Sequence changes in a nanobody designed against a Bacillota nucleotidyltransferase domain

The starting design was a 116-residue nanobody modelled against a polymerase beta nucleotidyltransferase domain-containing protein from Bacillota. All structures and binding effects were computed, not measured, and may be mistaken. Numbering is sequential along each chain.

Target sequence: MNFGLKDEDLDELNNLFGRYPEVEKVIIFGSRAMGNYKKGSDVDLAITGKEVTQETINQINYWLNEESSMPYFFDVIQYEQISNESLKQHIEENGYSLPLY

Starting design: QVQLVESGGGLVRTGGSLRLSCAASGSIDGLSKMKWYRQAPGLQREWIATINILGNAYYASSVEGRFTGSRENEETVYLYLNNLEPEDTAVYYCEVRDILTGESYWGQGTQVTVSS

Predicted starting complex, target first:
Amino acid sequence: MNFGLKDEDLDELNNLFGRYPEVEKVIIFGSRAMGNYKKGSDVDLAITGKEVTQETINQINYWLNEESSMPYFFDVIQYEQISNESLKQHIEENGYSLPLY
Amino acid sequence: QVQLVESGGGLVRTGGSLRLSCAASGSIDGLSKMKWYRQAPGLQREWIATINILGNAYYASSVEGRFTGSRENEETVYLYLNNLEPEDTAVYYCEVRDILTGESYWGQGTQVTVSS
């Protein structure tokens, strides 16, 4: 399953996250994980890691939306900051871990 | 059904400030996000800010440090435009996205004109 992304896009994501050793897991969620996304749907990612900071999150969001040539809008959140129970349940039931190297 | 109305645009001199608002006619809960875009004459629509599902705001580099987005409540978001330049002249749009369905709802836009 590629979530409406190309193999080159998934490779670029792995290269980016590889630059942040504090990131332990990356989970795609939202409409792309549900399989009902629209052409312009965001790529929603939740990351985990005990050493992930807000600066980590800010830098990843900046790179993906300003520096990347990929034609998607990305929204990266820290899983540990989620307090909304419906969102937690959605990620747990429908989210997919992306492989990291 | 969510309907959005932007307001707060107007004519302002270089260096001035405006506050844009986007009001929804329905509840926007924690499974949606708000985004701001602008479109200058003859150009494509440009993303400028996202207030994500956690309430964190992220900005395009062209506006970072000058624009601030915030959620006032479940139905209203603001975009504060500071240190405006003529290049900021555009129609400003807000969009609400439902995270689970990918559905988008757009406002009609509000005009910002920055004079030198």

Binder K33, K35 and R97 formed salt bridges within an acidic patch comprising target D42, D44 and D75, and binder N52 hydrogen-bonded to that D75. Binder L31, I53, L54 and I99 covered a surface including target F29, I77 and L87. Framework residue W47 rested on target F73.

Trial 1 combined I99Q and G102N in CDR3. I99 lay against target F29 and D44 and shared a backbone hydrogen bond with target S31, while G102 grazed target S31, K38 and S41. The pair was predicted to reduce binding and was dropped. The variant could not be placed reliably, leaving the cause unclear.

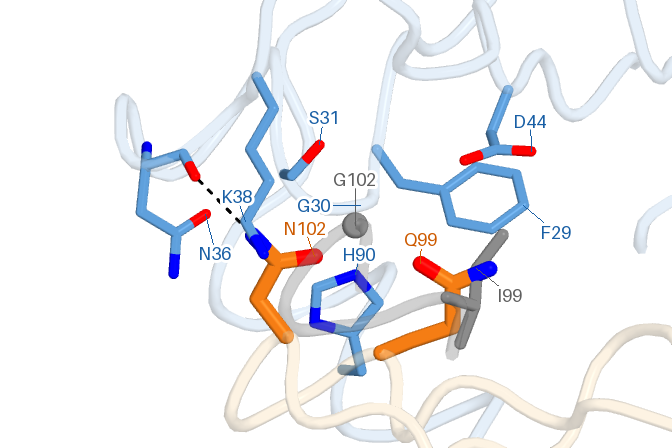
I99Q and G102N near target F29, S31, K38 and D44, with old side chains gray, new ones orange and target residues blue. Only one of the repeated predictions is pictured each time, with dashes for its possible hydrogen bonds; only those that persist from model to model count as bonds in the text.

Trial 2 made G30E in CDR1, where glycine brushed target N84, and E103D in CDR3, where glutamate paired with target K38. Engagement was expected to be enhanced, and this design became the reference, the best so far. E30 hydrogen-bonded to target N84, D103 kept the salt bridge, and the binder's T101 backbone bonded to target K38. Either change could have helped.

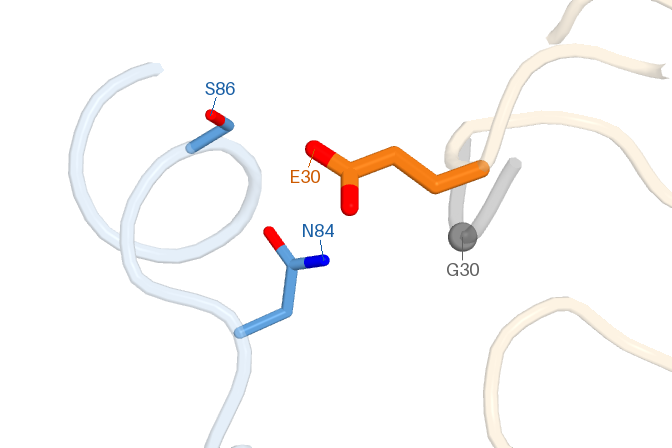
G30E beside target N84 and S86.

Trial 3 tested T101S, at the residue whose backbone bonded to target K38. The computed effect was essentially null, and the reference stood. Serine kept the bond, suggesting that the threonine methyl group contributed little.

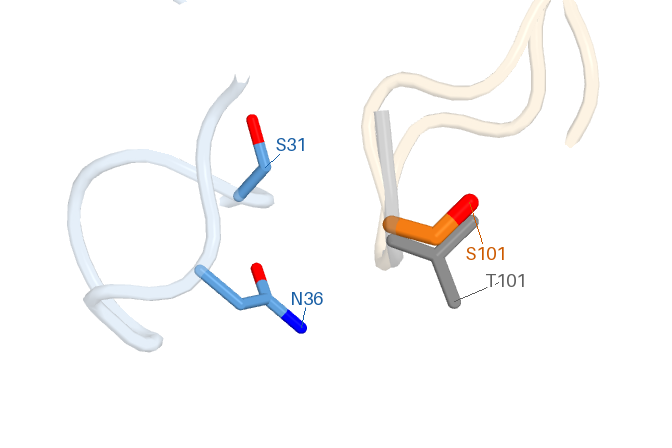
T101S beside target S31 and N36.

Trial 4 introduced S32N at a CDR1 position with no persistent target contact. The prediction was stronger binding, and the change was kept. N32 also lacked steady contacts, while binder E30 lost its bond to target N84 and binder I53 left target F29. These contacts did not explain the gain.

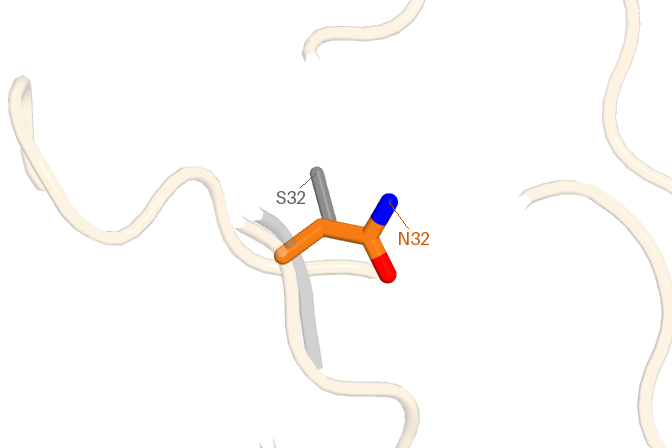
S32N, with no target residue near enough to be drawn.

Trial 5 paired M34F, at a CDR1 residue without steady target contact, with T101S, whose backbone bonded to target K38. Modelled engagement improved, and both were carried forward. Contacts at both positions were unchanged. Because T101S alone had been neutral, F34 was the likelier contributor, perhaps by supporting the loop from within.

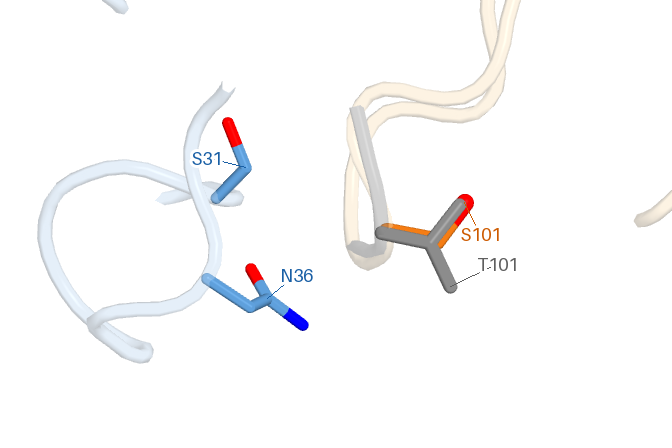
T101S near target S31 and N36.

Trial 6 combined N52T, L54I, L100P and S101R. In CDR2, N52 bonded to target D75 and L54 touched target I77 and I82. In CDR3, L100 met target N36 and H90, and S101 met target K38. The predicted effect was unfavorable, and the set was dropped. T52 traded target D75 for I77, P100 lost target H90, and binder Y58 lost a hydrogen bond to target N61. These losses may have outweighed gains elsewhere, including a salt bridge from binder K35 to target D75.

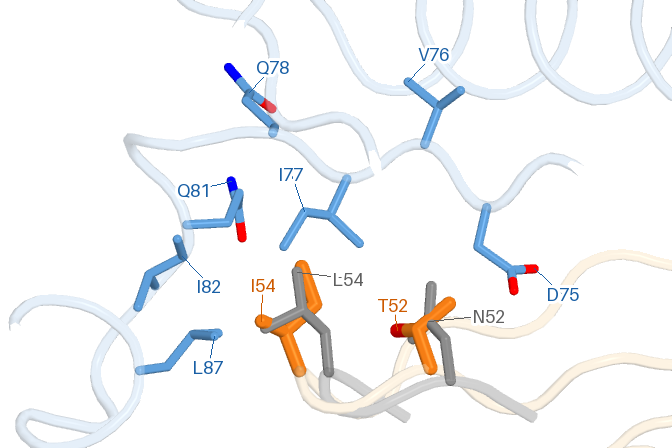
L54I and N52T near target D75, I77 and I82.

Trial 7 made L31I, where the CDR1 leucine rested on target S86 and L87. This was predicted to reduce binding sharply, so leucine stayed. Isoleucine touched the same residues, and binder E30 regained its bond to target N84, so the contacts offered no explanation. Branching nearer the backbone may have fitted poorly.

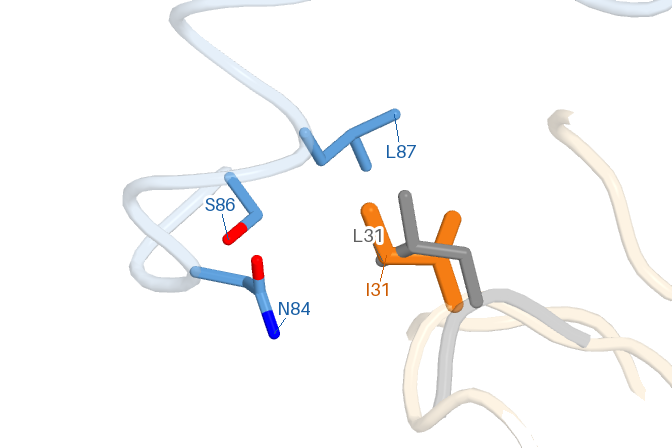
L31I beside target N84, S86 and L87.

Trial 8 altered CDR2 with T50S, N52D, L54I and Y58E. T50 had no steady partner, N52 bonded to target D75, L54 touched target I77 and I82, and Y58 bonded to target N61 and the V76 backbone. Engagement was expected to be severely impaired, and none was kept. D52 put a negative charge beside target D75, I54 lost target I82, and E58 only grazed the surface. Repulsion from the acidic patch was plausible, although no change was isolated.

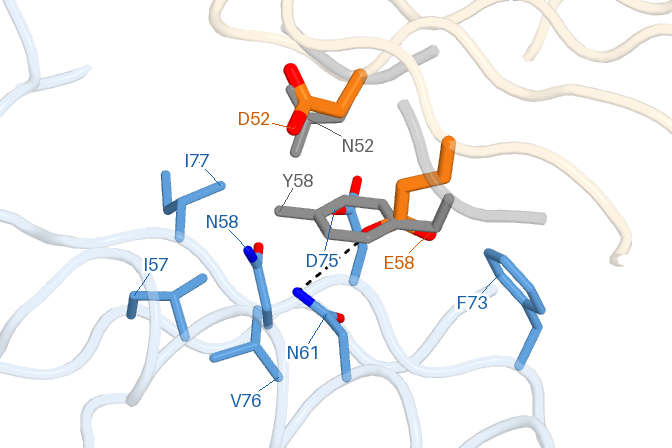
Y58E and N52D near target N61, F73, D75 and V76.

Trial 9 tested I99Q alone, replacing the isoleucine that contacted target F29 and S31. The computed effect was strongly unfavorable, and I99 remained. Glutamine kept those contacts and added a hydrogen bond to target D44, while binder E30 lost one to target S86. The new bond probably did not repay the cost of burying an amide against an aromatic ring.

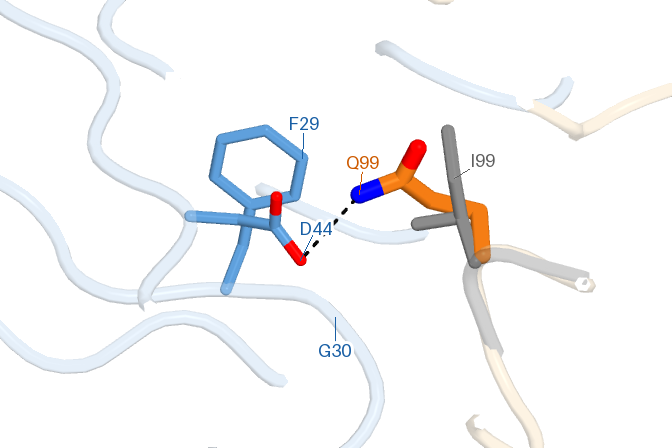
I99Q beside target F29, G30 and D44.

Trial 10 combined I28L, D29S, D98E and L100V. Of the old residues, only L100 steadily engaged the target, at H90 and, through its backbone, N36. The prediction was enhanced binding, and all four entered the reference. V100 kept both contacts and added target M34, while binder S101 lost its bond to target K38. Valine may have fitted better, but the other changes could also have contributed.

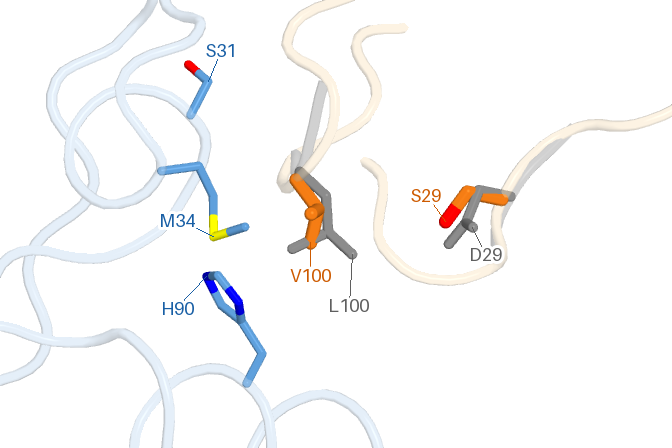
L100V and D29S, with target S31, M34 and H90.

Trial 11 made L31Y, K33N, L54Y and Y59F. L31 touched target S86 and L87, K33 bridged the acidic patch, L54 met target I77 and I82, and Y59 skimmed target E66. Modelled engagement fell steeply, and the set was discarded. No dependable structure emerged, though removing a central positive charge and enlarging the leucines were both plausible liabilities.

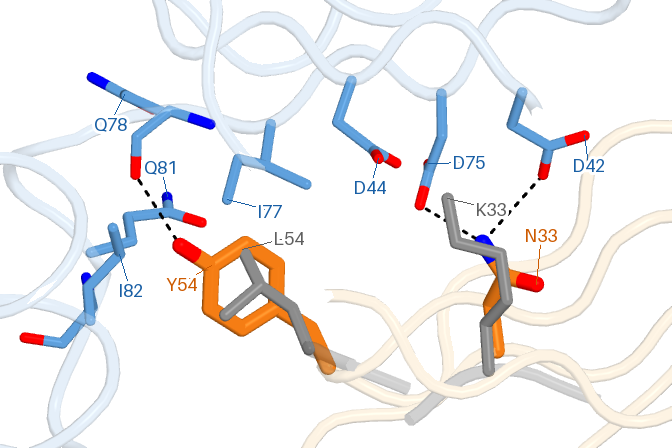
L54Y and K33N near target D42, D44, D75 and I77.

Trial 12 paired L54M, at the leucine touching target I77 and I82, with A57V, at a CDR2 residue lacking steady contact. The predicted effect was favorable, and both were adopted. M54 additionally reached target Q81, and V57 had no steady partner. Binder Y58 gained contact with target F73 as W47 lost it, and binder S61 lost its bond to target E66. This suggested a small shift in seating, attributable to either change.

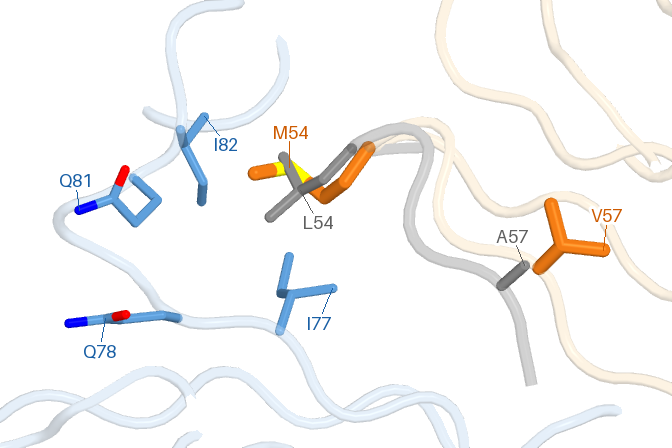
L54M and A57V near target I77, Q81 and I82.

Trial 13 tested Y58F. The tyrosine lay against target N61, F73 and D75 and hydrogen-bonded to target N61, D75 and the V76 backbone. Binding was predicted to be about the same, and Y58 stayed. Phenylalanine kept the packing without the hydrogen bonds, implying that the ring mattered more than the hydroxyl.

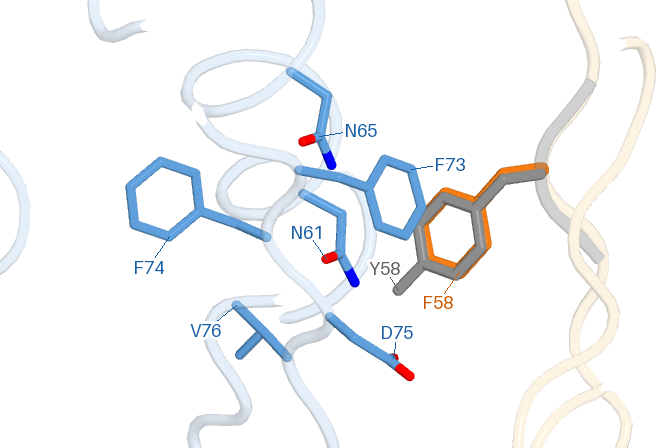
Y58F among target N61, F73, D75 and V76.

Trial 14 introduced N52H at the asparagine bonded to target D75. Engagement was expected to be greatly impaired, and the change was rejected. Histidine touched target D75 and I77 without that bond, while binder T50, I53 and M54 lost contact with target F73, L87 and I77, respectively. The larger ring probably displaced CDR2, despite new contacts from binder K33 and K35.

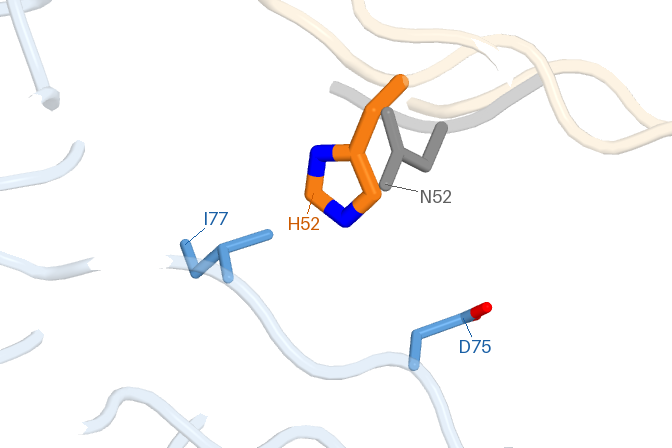
N52H beside target D75 and I77.

Trial 15 combined E30T, M54F, R97N and I99P. E30 bonded to target S86, M54 touched target I77, Q81 and I82, R97 engaged target G40 and D42, and I99 met target F29 and S31. The computed effect was strongly unfavorable, and the reference stood. The binder's placement was uncertain. Losing the arginine's charge or constraining the backbone with proline could each have been costly.

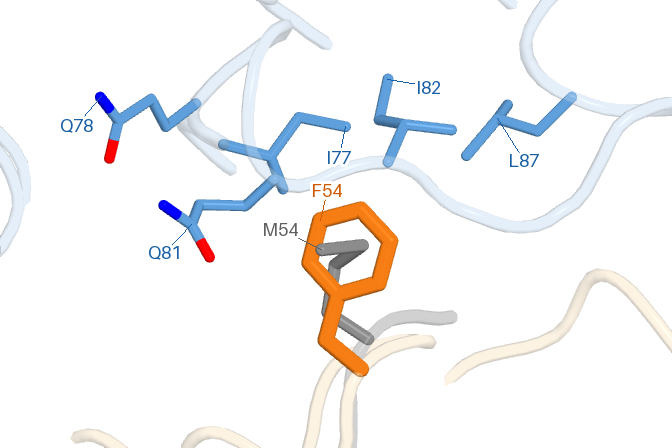
M54F near target I77, Q81 and I82.

Trial 16 made M54Y, at the methionine on target I77, Q81 and I82, and S101D, where the backbone now bonded to target N36. The prediction was much weaker binding, and neither was kept. Y54 retained only target I77, D101 kept its bond, and binder Y58 lost packing on target D75 and its bond to target V76. A poorly fitting ring or the added negative charge may have been responsible.

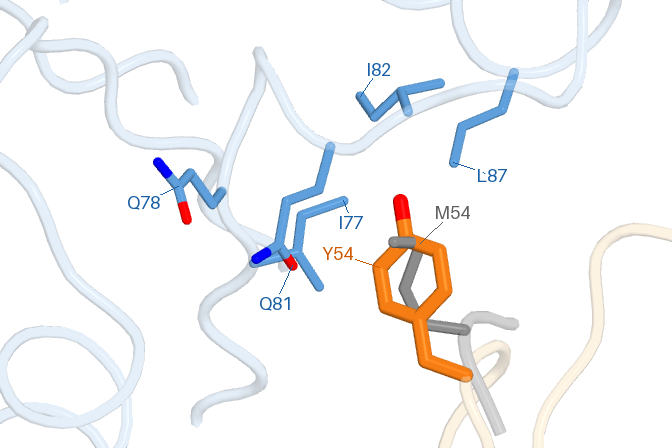
M54Y near target I77, Q81 and I82.

Trial 17 applied the reversions M54L and S101T to the same residues, with the same prior contacts. Modelled engagement was roughly preserved, and the reference was unchanged. L54 lost target Q81, and the T101 backbone bonded to target K38 instead of N36. The Q81 contact thus seemed dispensable, hinting that A57V had contributed in trial 12.

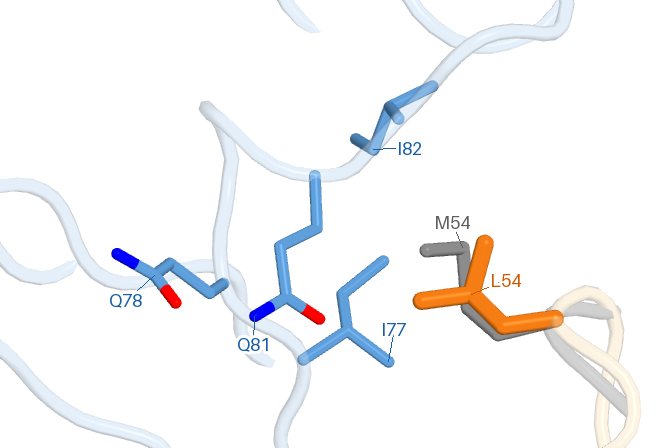
M54L beside target I77, Q81 and I82.

Trial 18 paired E30S, at the glutamate bonded to target S86, with Y58N, at the ring lying on target N61, F73 and D75. The predicted effect was unfavorable, and both were dropped. S30 had no steady contact, and N58 merely brushed target N61 and N65. Loss of ring packing would agree with trial 13, although E30S was not tested separately.

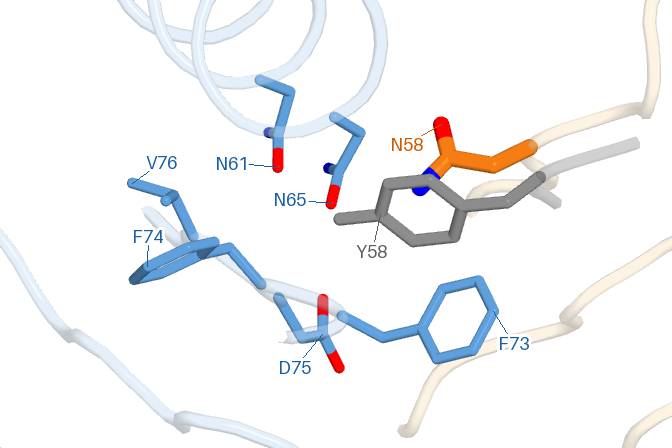
Y58N near target N61, N65, F73 and D75.

Trial 19 combined T50N and N52H, where T50 rested on target F73 and N52 bonded to target D75. The pair was predicted to reduce binding greatly and was rejected. N50 left target F73. H52 did hydrogen-bond to target D75, but binder I53 again lost target L87, suggesting that histidine's bulk was a problem even with the bond formed.

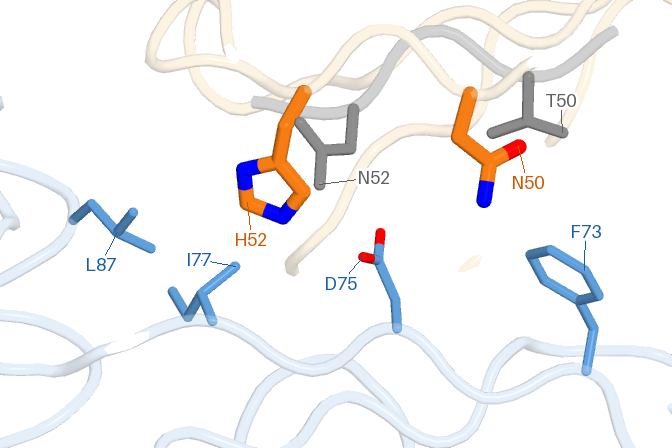
N52H and T50N near target F73, D75, I77 and L87.

The best design was that of trial 12, carrying I28L, D29S, G30E, S32N, M34F, L54M, A57V, D98E, L100V, T101S and E103D. Its predicted binding was far better than that of the start, and its interface was modelled with confidence.

Final design: QVQLVESGGGLVRTGGSLRLSCAASGSLSELNKFKWYRQAPGLQREWIATINIMGNVYYASSVEGRFTGSRENEETVYLYLNNLEPEDTAVYYCEVREIVSGDSYWGQGTQVTVSS

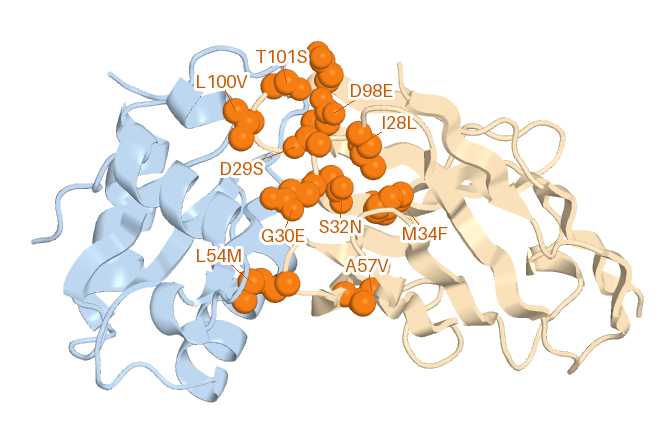
The final complex, with the target pale blue, the binder pale orange and side chains that differ from the start as orange spheres.

Overall, the predictions favored a binder that met target D42, D44 and D75 with positive charges at positions 33, 35 and 97 and a small neutral amide at 52. Around these, they favored leucine at binder position 31 against target L87, isoleucine at 99 against target F29, methionine or leucine at 54 against target I77 and I82, and an aromatic ring at 58 against target N61 and F73. In CDR3, the favored design set V100 against target M34 and H90, paired D103 with target K38, and tolerated serine or threonine at 101. The clearest changes to avoid were L31I, N52H and I99Q, each strongly disfavored alone. Acidic residues facing the acidic patch, aromatic rings at 54 and prolines in CDR3 also accompanied poorer predictions, but were tested only alongside other changes.